# Designing a minibinder for a Duganella DUF3757 protein

The target is a DUF3757 domain-containing protein from Duganella.

Target sequence: MRCVRIIAAANLAFATLEALAQGLPLPSRFQATGRACQGELVIQRQAILWSTPFSVCKAASYKLLDHENNTGLARYTYRLDQTTSACRYHVISLTHDGSKPEDIGWEVTGYYDPKSYEQDKAAGFPNGGTPDMMSCYLTRTFSQRPRP

Starting binder sequence: MTVALEVEDPRGRVKRVRVEPDRPVSVRLDGSPDDVYTVTVSSPDDPPRSAEVTRSDEHQTYRIPLSNGRELEIEVPGKRLNFVLAPRRP

In silico complex, binder last:
Amino acid sequence: MRCVRIIAAANLAFATLEALAQGLPLPSRFQATGRACQGELVIQRQAILWSTPFSVCKAASYKLLDHENNTGLARYTYRLDQTTSACRYHVISLTHDGSKPEDIGWEVTGYYDPKSYEQDKAAGFPNGGTPDMMSCYLTRTFSQRPRP
Amino acid sequence: MTVALEVEDPRGRVKRVRVEPDRPVSVRLDGSPDDVYTVTVSSPDDPPRSAEVTRSDEHQTYRIPLSNGRELEIEVPGKRLNFVLAPRRP
């Protein structure tokens, strides 16, 4: 009884941990420059911050809506919850061009809501050009903060 | 004081975009590096004005002056054009 319980518990914990390790490493930090995009994107286990000159999204919680890793493009899409009133975009979609090094080739797109994201996704993520969407090119920075 | 933009790609396809003050807008570019796009801005107070904008790996900035101390700033971060309608920088 004792050996079977120990083996089963270890296997379950190990299997679930491996499945979770395939996502975006957290925390992840990004910076942007320019008049539209100057600021930062920080994705933590419990929170997301996305700050630009025109929208500040501080989300105290979030949900992963979508994760794709197809043909050299990684995509992580989050619904932001409990954001501040200065936040224009309640969904963000973060992409990385897999042909680029880990520090460049990142892009975040803000969408007004989940419906706007799903419409853009259904259309194949076309060229944008609406005021309800905004995209910023990002450079990833590696954390200087010690890990607990 | 919204302005209207036409973004013409190298194949002559035109995307029409409206830009409001304090609401930046992004357009994705699907072409190759070094492709040239023509951005034409129209407003009731200005004749049409254009800039040629090159897609490249280096971050570039273009400015089109407008009446009343405004400008359209065009930033080329990666595969996007970002448009900002704002007061003209000194």

All structures here are computed rather than measured, so read every effect on binding as a prediction.

## The strands facing target Asn127 and Tyr137

What happens if we change the binder's Asp22 to Gln, Arg28 to Gln and Pro87 to Glu?

Prediction: The combination is predicted to be neutral, and the starting design stays. Gln22 still rests against target Phe54, and positions 22 and 87 keep their backbone hydrogen bonds to target Arg88 and Arg35, respectively. Gln28 stays against target Asn127 but loses their backbone hydrogen bond, while binder Val25 picks up target Thr130. These contacts seem to need little from the original side chains.

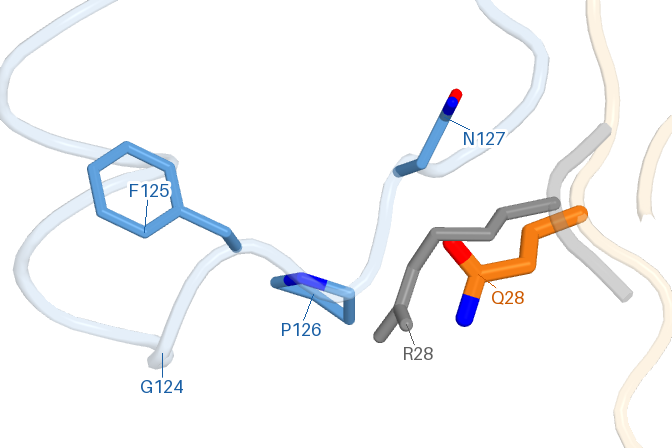
Binder Arg28 to Gln, with the old side chain in gray, the new one in orange, and target Phe125, Pro126 and Asn127 in blue. In every panel, a dashed line is a polar contact in that particular model; the text follows the consensus of the predictions, so the two can differ.

What about changing only Arg28 to Ile?

Prediction: Predicted binding is essentially unchanged, so Arg28 remains. Isoleucine lies against target Asn127 and preserves the hydrogen bond between their backbones. That bond requires no positive charge, which probably explains the tolerance.

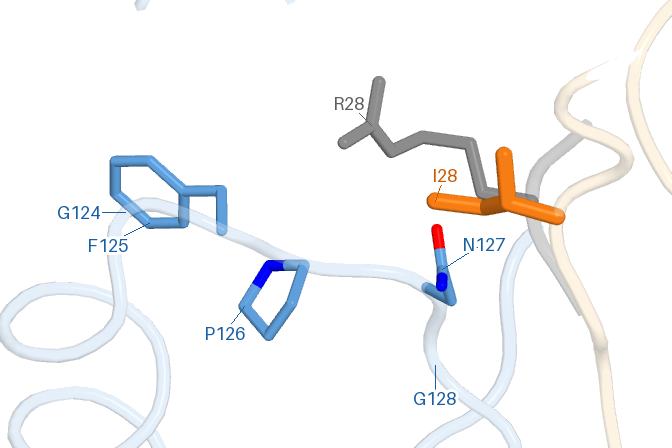
Binder Arg28 to Ile, beside target Pro126, Asn127 and Gly128.

How does the design respond to changing Pro77 to Leu?

Prediction: This change is predicted to strengthen binding, and it gives the best design so far. Both residues sit against target Tyr137. Elsewhere, binder Asn82 gains contact with target Ala36, and binder Arg23 loses a hydrogen bond to the backbone of target Pro131. Position 77 lies in a strand, where proline is usually awkward, so leucine may suit the backbone better while offering the aromatic ring a larger nonpolar surface.

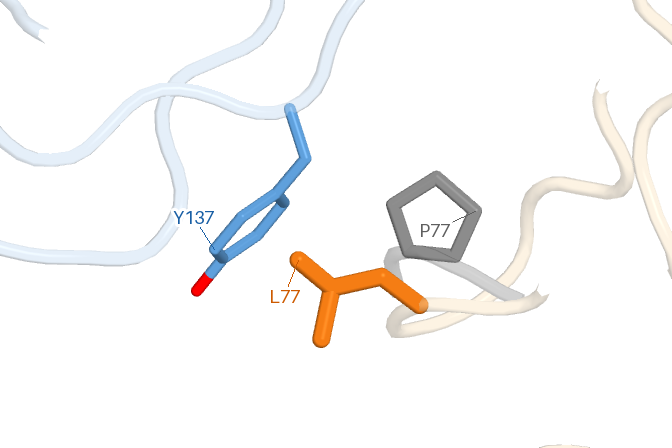
Binder Pro77 to Leu, with target Tyr137.

With Leu77 in place, what follows from changing Arg28 to Ile, Asn82 to Val and Arg89 to Lys?

Prediction: Predicted binding is greatly reduced, and the changes are dropped. Val82, in a strand, still touches target Met134, but gives up target Ala36 and the hydrogen bond to the backbone of target Ser135. Ile28 loses its backbone bond to target Asn127, while Lys89 stays against target Arg35. Valine's side chain cannot hydrogen-bond, making position 82 a reasonable suspect, though this design does not isolate it.

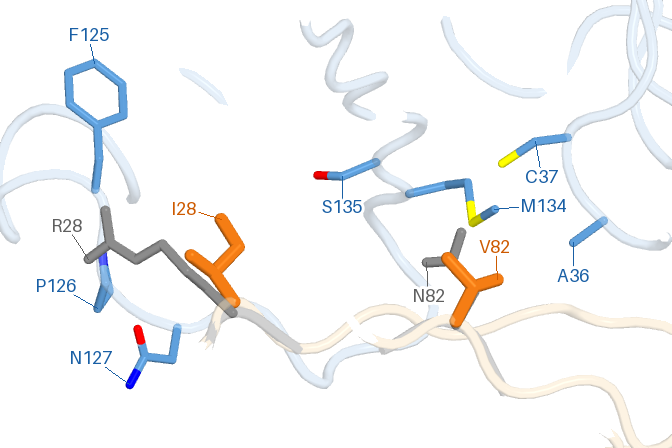
Binder Asn82 to Val and Arg28 to Ile, with target Ala36, Asn127, Met134 and Ser135.

## Around target Arg35, Phe54 and Gly129

Suppose we change Glu20 to Lys, Glu75 to Thr and Ala86 to Arg: what would you expect?

Prediction: The set is predicted to be strongly deleterious and is not kept. The binder can no longer be placed reliably on the target. Beforehand, Glu75 reaches from its strand to lie against target Gly34 and Arg35, hydrogen-bonding to the backbone of Arg35 and Ala36. Binder Glu20 has no lasting contact, and Ala86 only grazes target Arg35. Losing the Glu75 contacts could be responsible, as could the shift toward positive charge near that arginine.

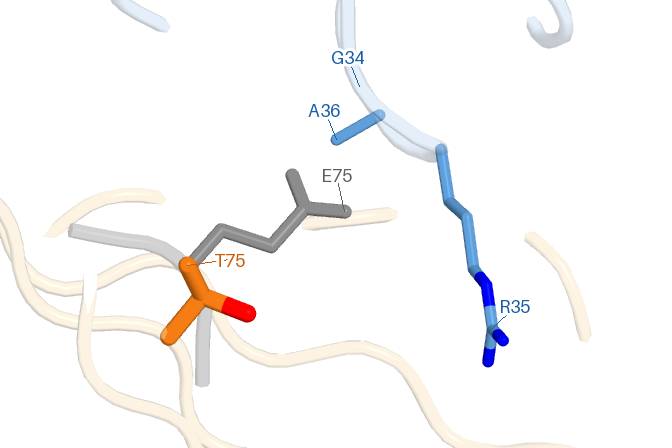
Binder Glu75 to Thr, near target Gly34, Arg35 and Ala36.

What does changing the strand residue Val25 to Arg do?

Prediction: It is predicted to weaken binding sharply, so Val25 stays. Valine fits against target Gly129 and Thr130, whereas arginine merely brushes Met133 and Met134. Binder Ser26 gains contact with target Met134, but the backbone bonds from Ser26 to target Gly129 and from Arg28 to target Asn127 disappear. Binder Val17 also leaves Gly129. A long, charged side chain apparently disturbs the pairing of this strand with the target loop.

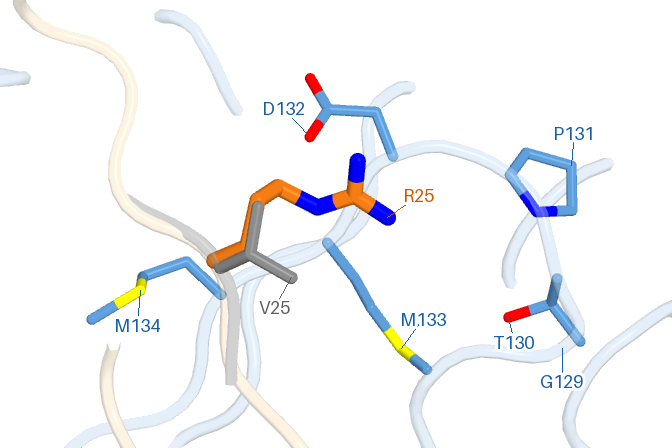
Binder Val25 to Arg, with target Gly129, Thr130, Met133 and Met134.

In the preceding binder loop, what comes of changing Asp22 to Leu?

Prediction: Little difference in binding is predicted, and Asp22 is retained. Leucine touches target Phe54 as aspartate does, but the backbone hydrogen bond to target Arg88 goes, along with that between binder Pro87 and target Arg35. Any advantage of a greasier neighbor for the ring may be offset by these losses.

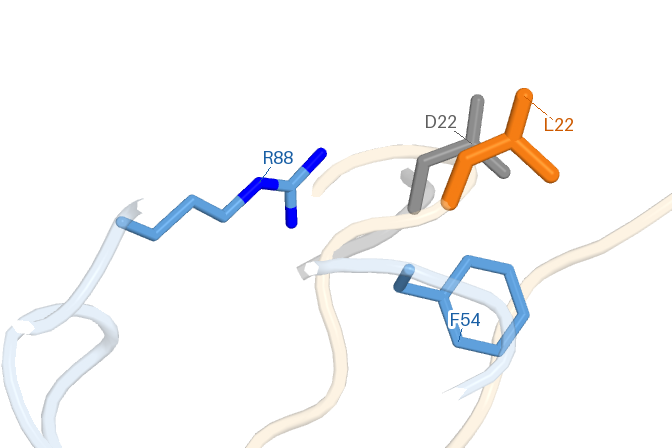
Binder Asp22 to Leu, beside target Phe54 and Arg88.

How does a design combining Glu20 to Leu, Arg28 to Pro and Arg80 to Ser fare?

Prediction: Predicted binding is reduced, and none of these is carried forward. Position 20 still has no steady partner. Pro28 touches target Asn127 but loses their backbone bond, consistent with proline's lack of an amide hydrogen. Ser80 offers only a hydrogen bond to target Glu107, where arginine forms a salt bridge and lies against both Glu107 and Ser135. Binder Lys15 and Pro24 also lose touch with target Asn127 and Ala36, respectively. Either strand change, at 28 or 80, could account for the decline.

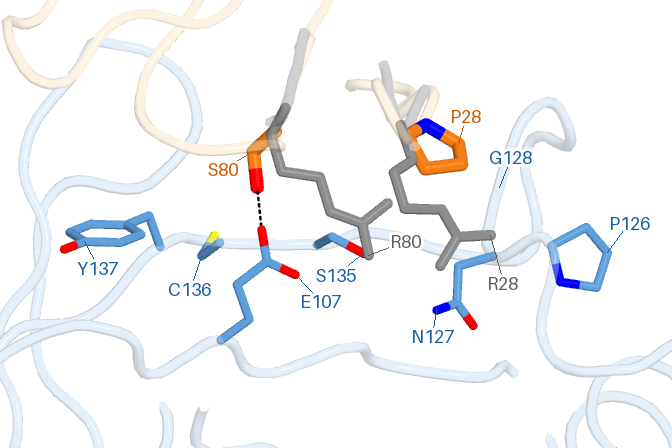
Binder Arg80 to Ser and Arg28 to Pro, with target Glu107, Asn127 and Ser135.

What if we reverse a single charge, changing Glu75 to Lys?

Prediction: Binding is predicted to weaken greatly, and Glu75 stays. No dependable arrangement of the complex emerges. Glutamate can accept hydrogen bonds from the backbone of target Arg35 and Ala36, which the lysine side chain cannot do. Lysine would also bring positive charge toward Arg35, so both effects plausibly contribute.

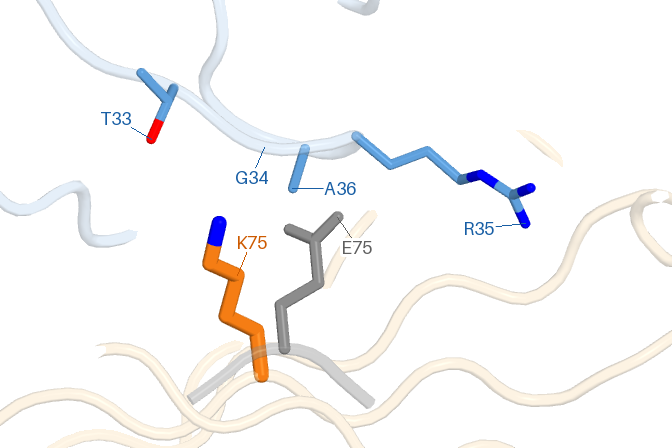
Binder Glu75 to Lys, with target Thr33, Gly34, Arg35 and Ala36.

And what if the change is Pro24 to Glu?

Prediction: This is predicted to be highly deleterious, so proline is kept. From its loop, Pro24 nestles against target Ala36, Phe54 and Met134. With glutamate, the binder's placement is too uncertain to read contacts from. A charge is probably costly on this nonpolar patch, and the loop may also miss proline's rigidity.

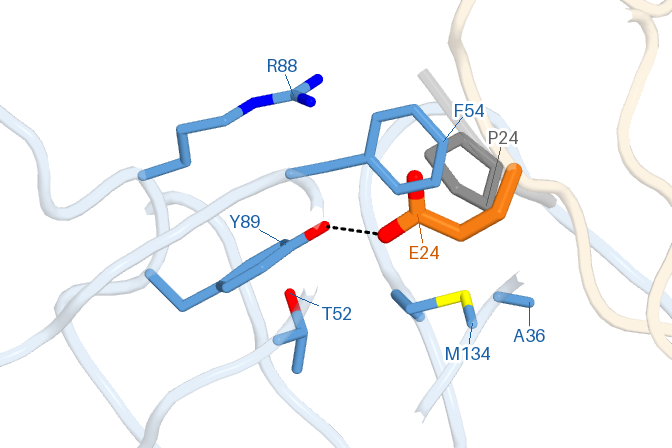
Binder Pro24 to Glu, with target Ala36, Phe54 and Met134.

## The surfaces near target Glu107 and Thr33

What would you expect from changing Arg80 to Leu?

Prediction: Predicted binding is improved, and Leu80 joins Leu77 in the best design so far. The salt bridge to target Glu107 is lost, yet leucine still lies against Glu107 and Ser135 and now also meets target Cys136 and Tyr137. Broader packing across these target strands seems to be worth more than the charge pair, perhaps because salt bridges must compete with water.

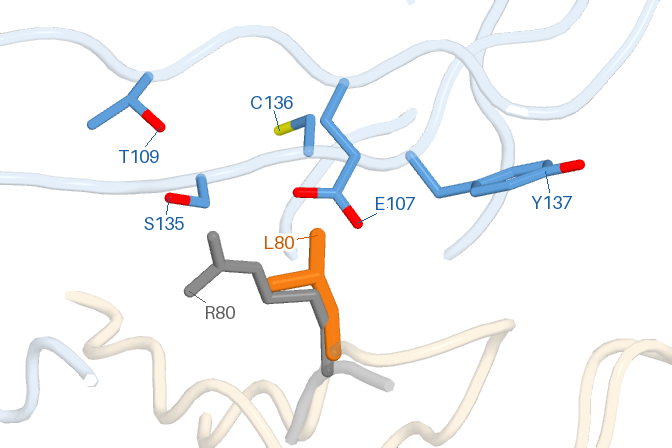
Binder Arg80 to Leu, with target Glu107, Ser135, Cys136 and Tyr137.

What is the effect of changing the loop residue His59 to Phe?

Prediction: The change is predicted to be neutral and is not adopted. Histidine touches and hydrogen-bonds to target Thr33. Phenylalanine gives up the bond but covers both Thr33 and Gly34, which looks like an even trade.

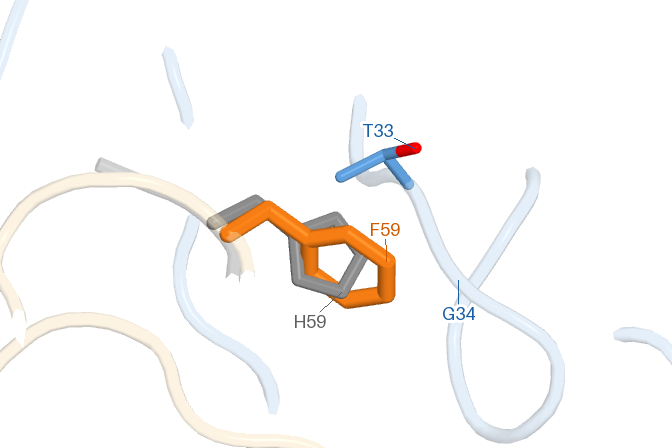
Binder His59 to Phe, beside target Thr33 and Gly34.

How about Lys79 to Arg, in another binder loop?

Prediction: Predicted binding stays about the same, and the best design so far stands. Either side chain only skims target Glu107, so exchanging one positive residue for another alters little at the interface.

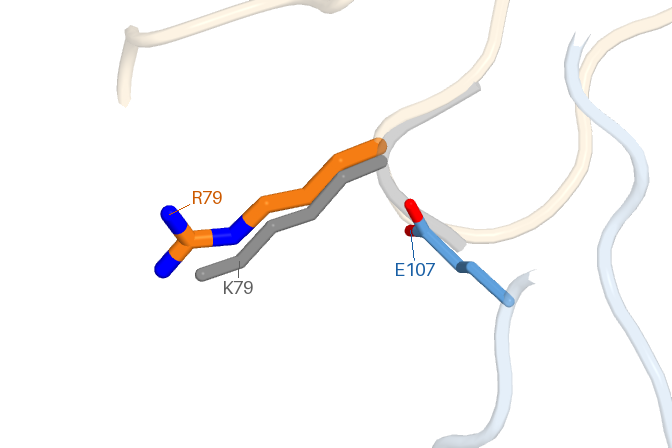
Binder Lys79 to Arg, near target Glu107.

What happens when Pro33 to Val, His59 to Phe and Lys79 to Arg come together?

Prediction: Together they are predicted to be beneficial, and all three are carried forward. Phe59 again covers target Thr33 and Gly34, but Arg79 now forms a salt bridge with target Asp97, and binder Asp30 gains a hydrogen bond to target Asn127. The binder's own position 33, in a loop, makes no lasting contact as proline or valine. Since the other two changes are each neutral alone, Val33 may act indirectly, or the changes may cooperate. The contacts cannot settle which.

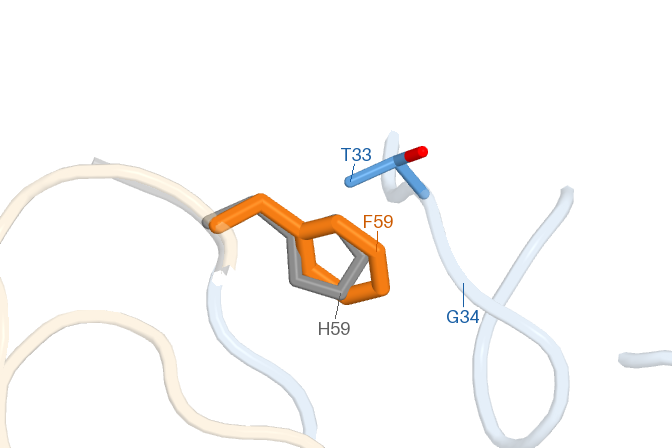
Binder His59 to Phe, with target Thr33 and Gly34.

## Along target Arg35, Met134 and Arg88

From this design, where does changing Val25 to Ser, Glu75 to Asp and Leu80 to Arg take us?

Prediction: Predicted binding is much reduced, and the set is discarded. Ser25 leaves target Gly129 and scarcely reaches Met134. The shorter Asp75 bonds to the backbone of target Arg35 but loses the Ala36 bond and glutamate's packing. Arg80 retains only target Ser135. Binder Lys15 and Arg28 stop resting on target Asn127, and Asp22 leaves target Phe54. A new salt bridge from binder Arg23 to target Asp132 apparently cannot compensate, and no single change can be assigned the blame.

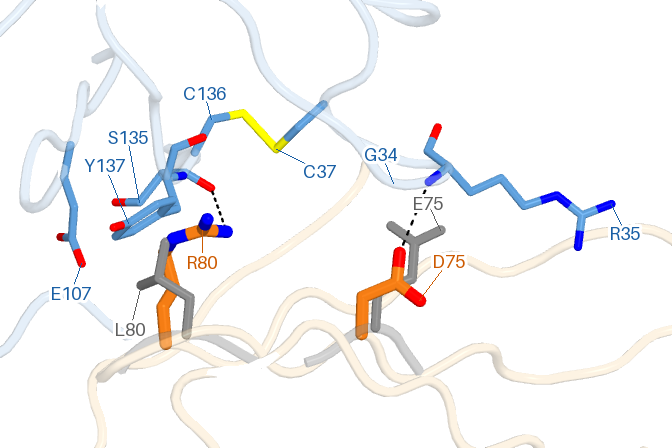
Binder Leu80 to Arg and Glu75 to Asp, with target Gly34, Arg35, Ser135 and Tyr137.

How does Glu75 to Lys behave in the current background?

Prediction: Once more it is predicted to weaken binding severely, and glutamate stays. Lysine touches target Gly34 but loses the packing against Arg35 and the bonds to the backbone of Arg35 and Ala36. Binder Asn82 also loses its bond to target Ser135. This supports the inference that the target loop needs a well-placed hydrogen-bond acceptor.

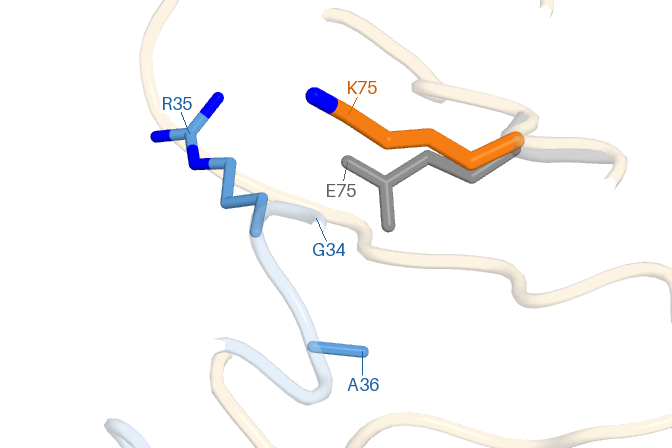
Binder Glu75 to Lys, beside target Gly34, Arg35 and Ala36.

What results from changing Ser26 to Phe?

Prediction: Predicted binding is roughly unchanged, so Ser26 remains. This strand position keeps its backbone bond to target Gly129 and its contact with Ser135. The ring additionally reaches target Thr109, Gly128, Met133 and Met134, but serine's hydrogen bond to the Ser135 backbone is gone. The extra packing may simply repay that loss.

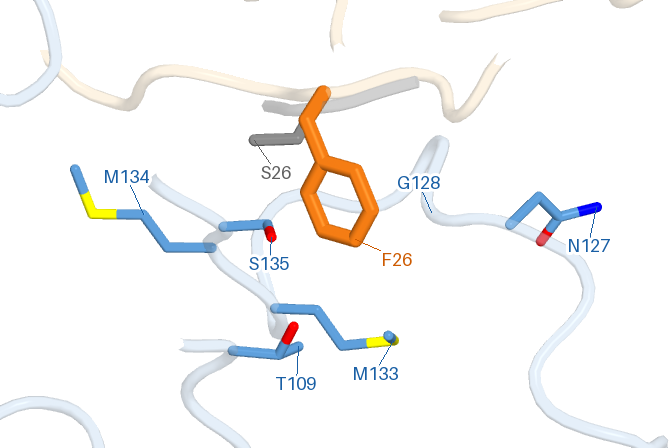
Binder Ser26 to Phe, with target Thr109, Gly128, Met133, Met134 and Ser135.

What do you make of changing Arg23 to Pro?

Prediction: It is predicted to be neutral and is not taken up. Proline removes a positive charge near target Arg88 and rests against that residue, while binder Asp22 gains a salt bridge to it. Elsewhere, binder Asp30 loses its bond to target Asn127. The apparent repulsion may cost little in this loop, or its relief may be offset.

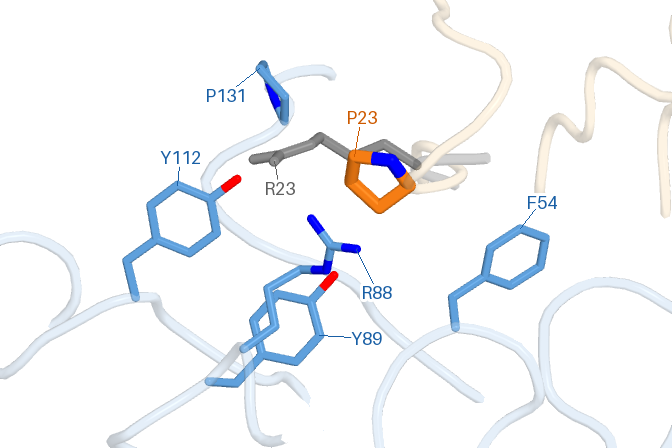
Binder Arg23 to Pro, near target Phe54, Arg88 and Pro131.

## The interface as a whole

The best design overall carries Pro33 to Val, His59 to Phe, Pro77 to Leu, Lys79 to Arg and Arg80 to Leu. Its predicted binding is greatly improved over the start, and its interface is modeled with confidence.

Final binder sequence: MTVALEVEDPRGRVKRVRVEPDRPVSVRLDGSVDDVYTVTVSSPDDPPRSAEVTRSDEFQTYRIPLSNGRELEIEVLGRLLNFVLAPRRP

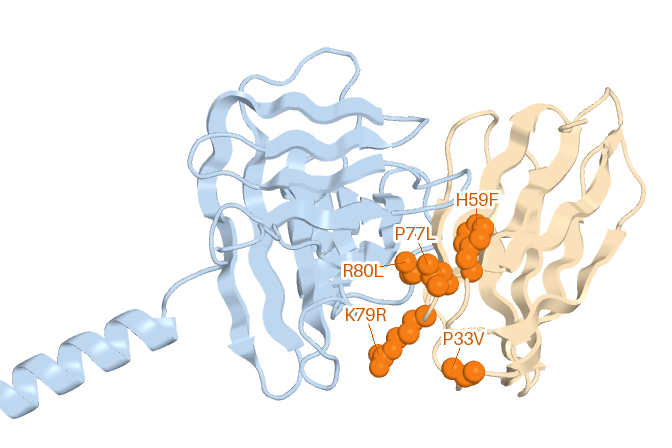
The final complex, with the target in pale blue, the binder in pale orange and side chains that differ from the start as orange spheres.

The predictions favor keeping binder Glu75 to bond with the backbone of target Arg35 and Ala36, Pro24 to cover the nonpolar patch around target Phe54, and a compact, nonpolar Val25 against target Gly129. They also favor leucine at binder positions 77 and 80, beside target Tyr137, each beneficial as a single change. Val33, Phe59 and Arg79 are supported only as a group.

The modeled interface also uses binder Glu71 and Glu73 for salt bridges to target Arg35, Val84 for packing near target Phe54, and Asn82 for a hydrogen bond to target Ser135, though none is changed alone. Binder positions 22, 23, 26 and 28 tolerate some quite different side chains, without predicted gain.

The predictions argue most clearly against positive charge at 75, negative charge at 24 and a long, charged residue at 25. Shorter side chains at 75, serine at 25 or 80, proline at 28 and valine at 82 also merit caution, although the evidence against them comes only from combined changes.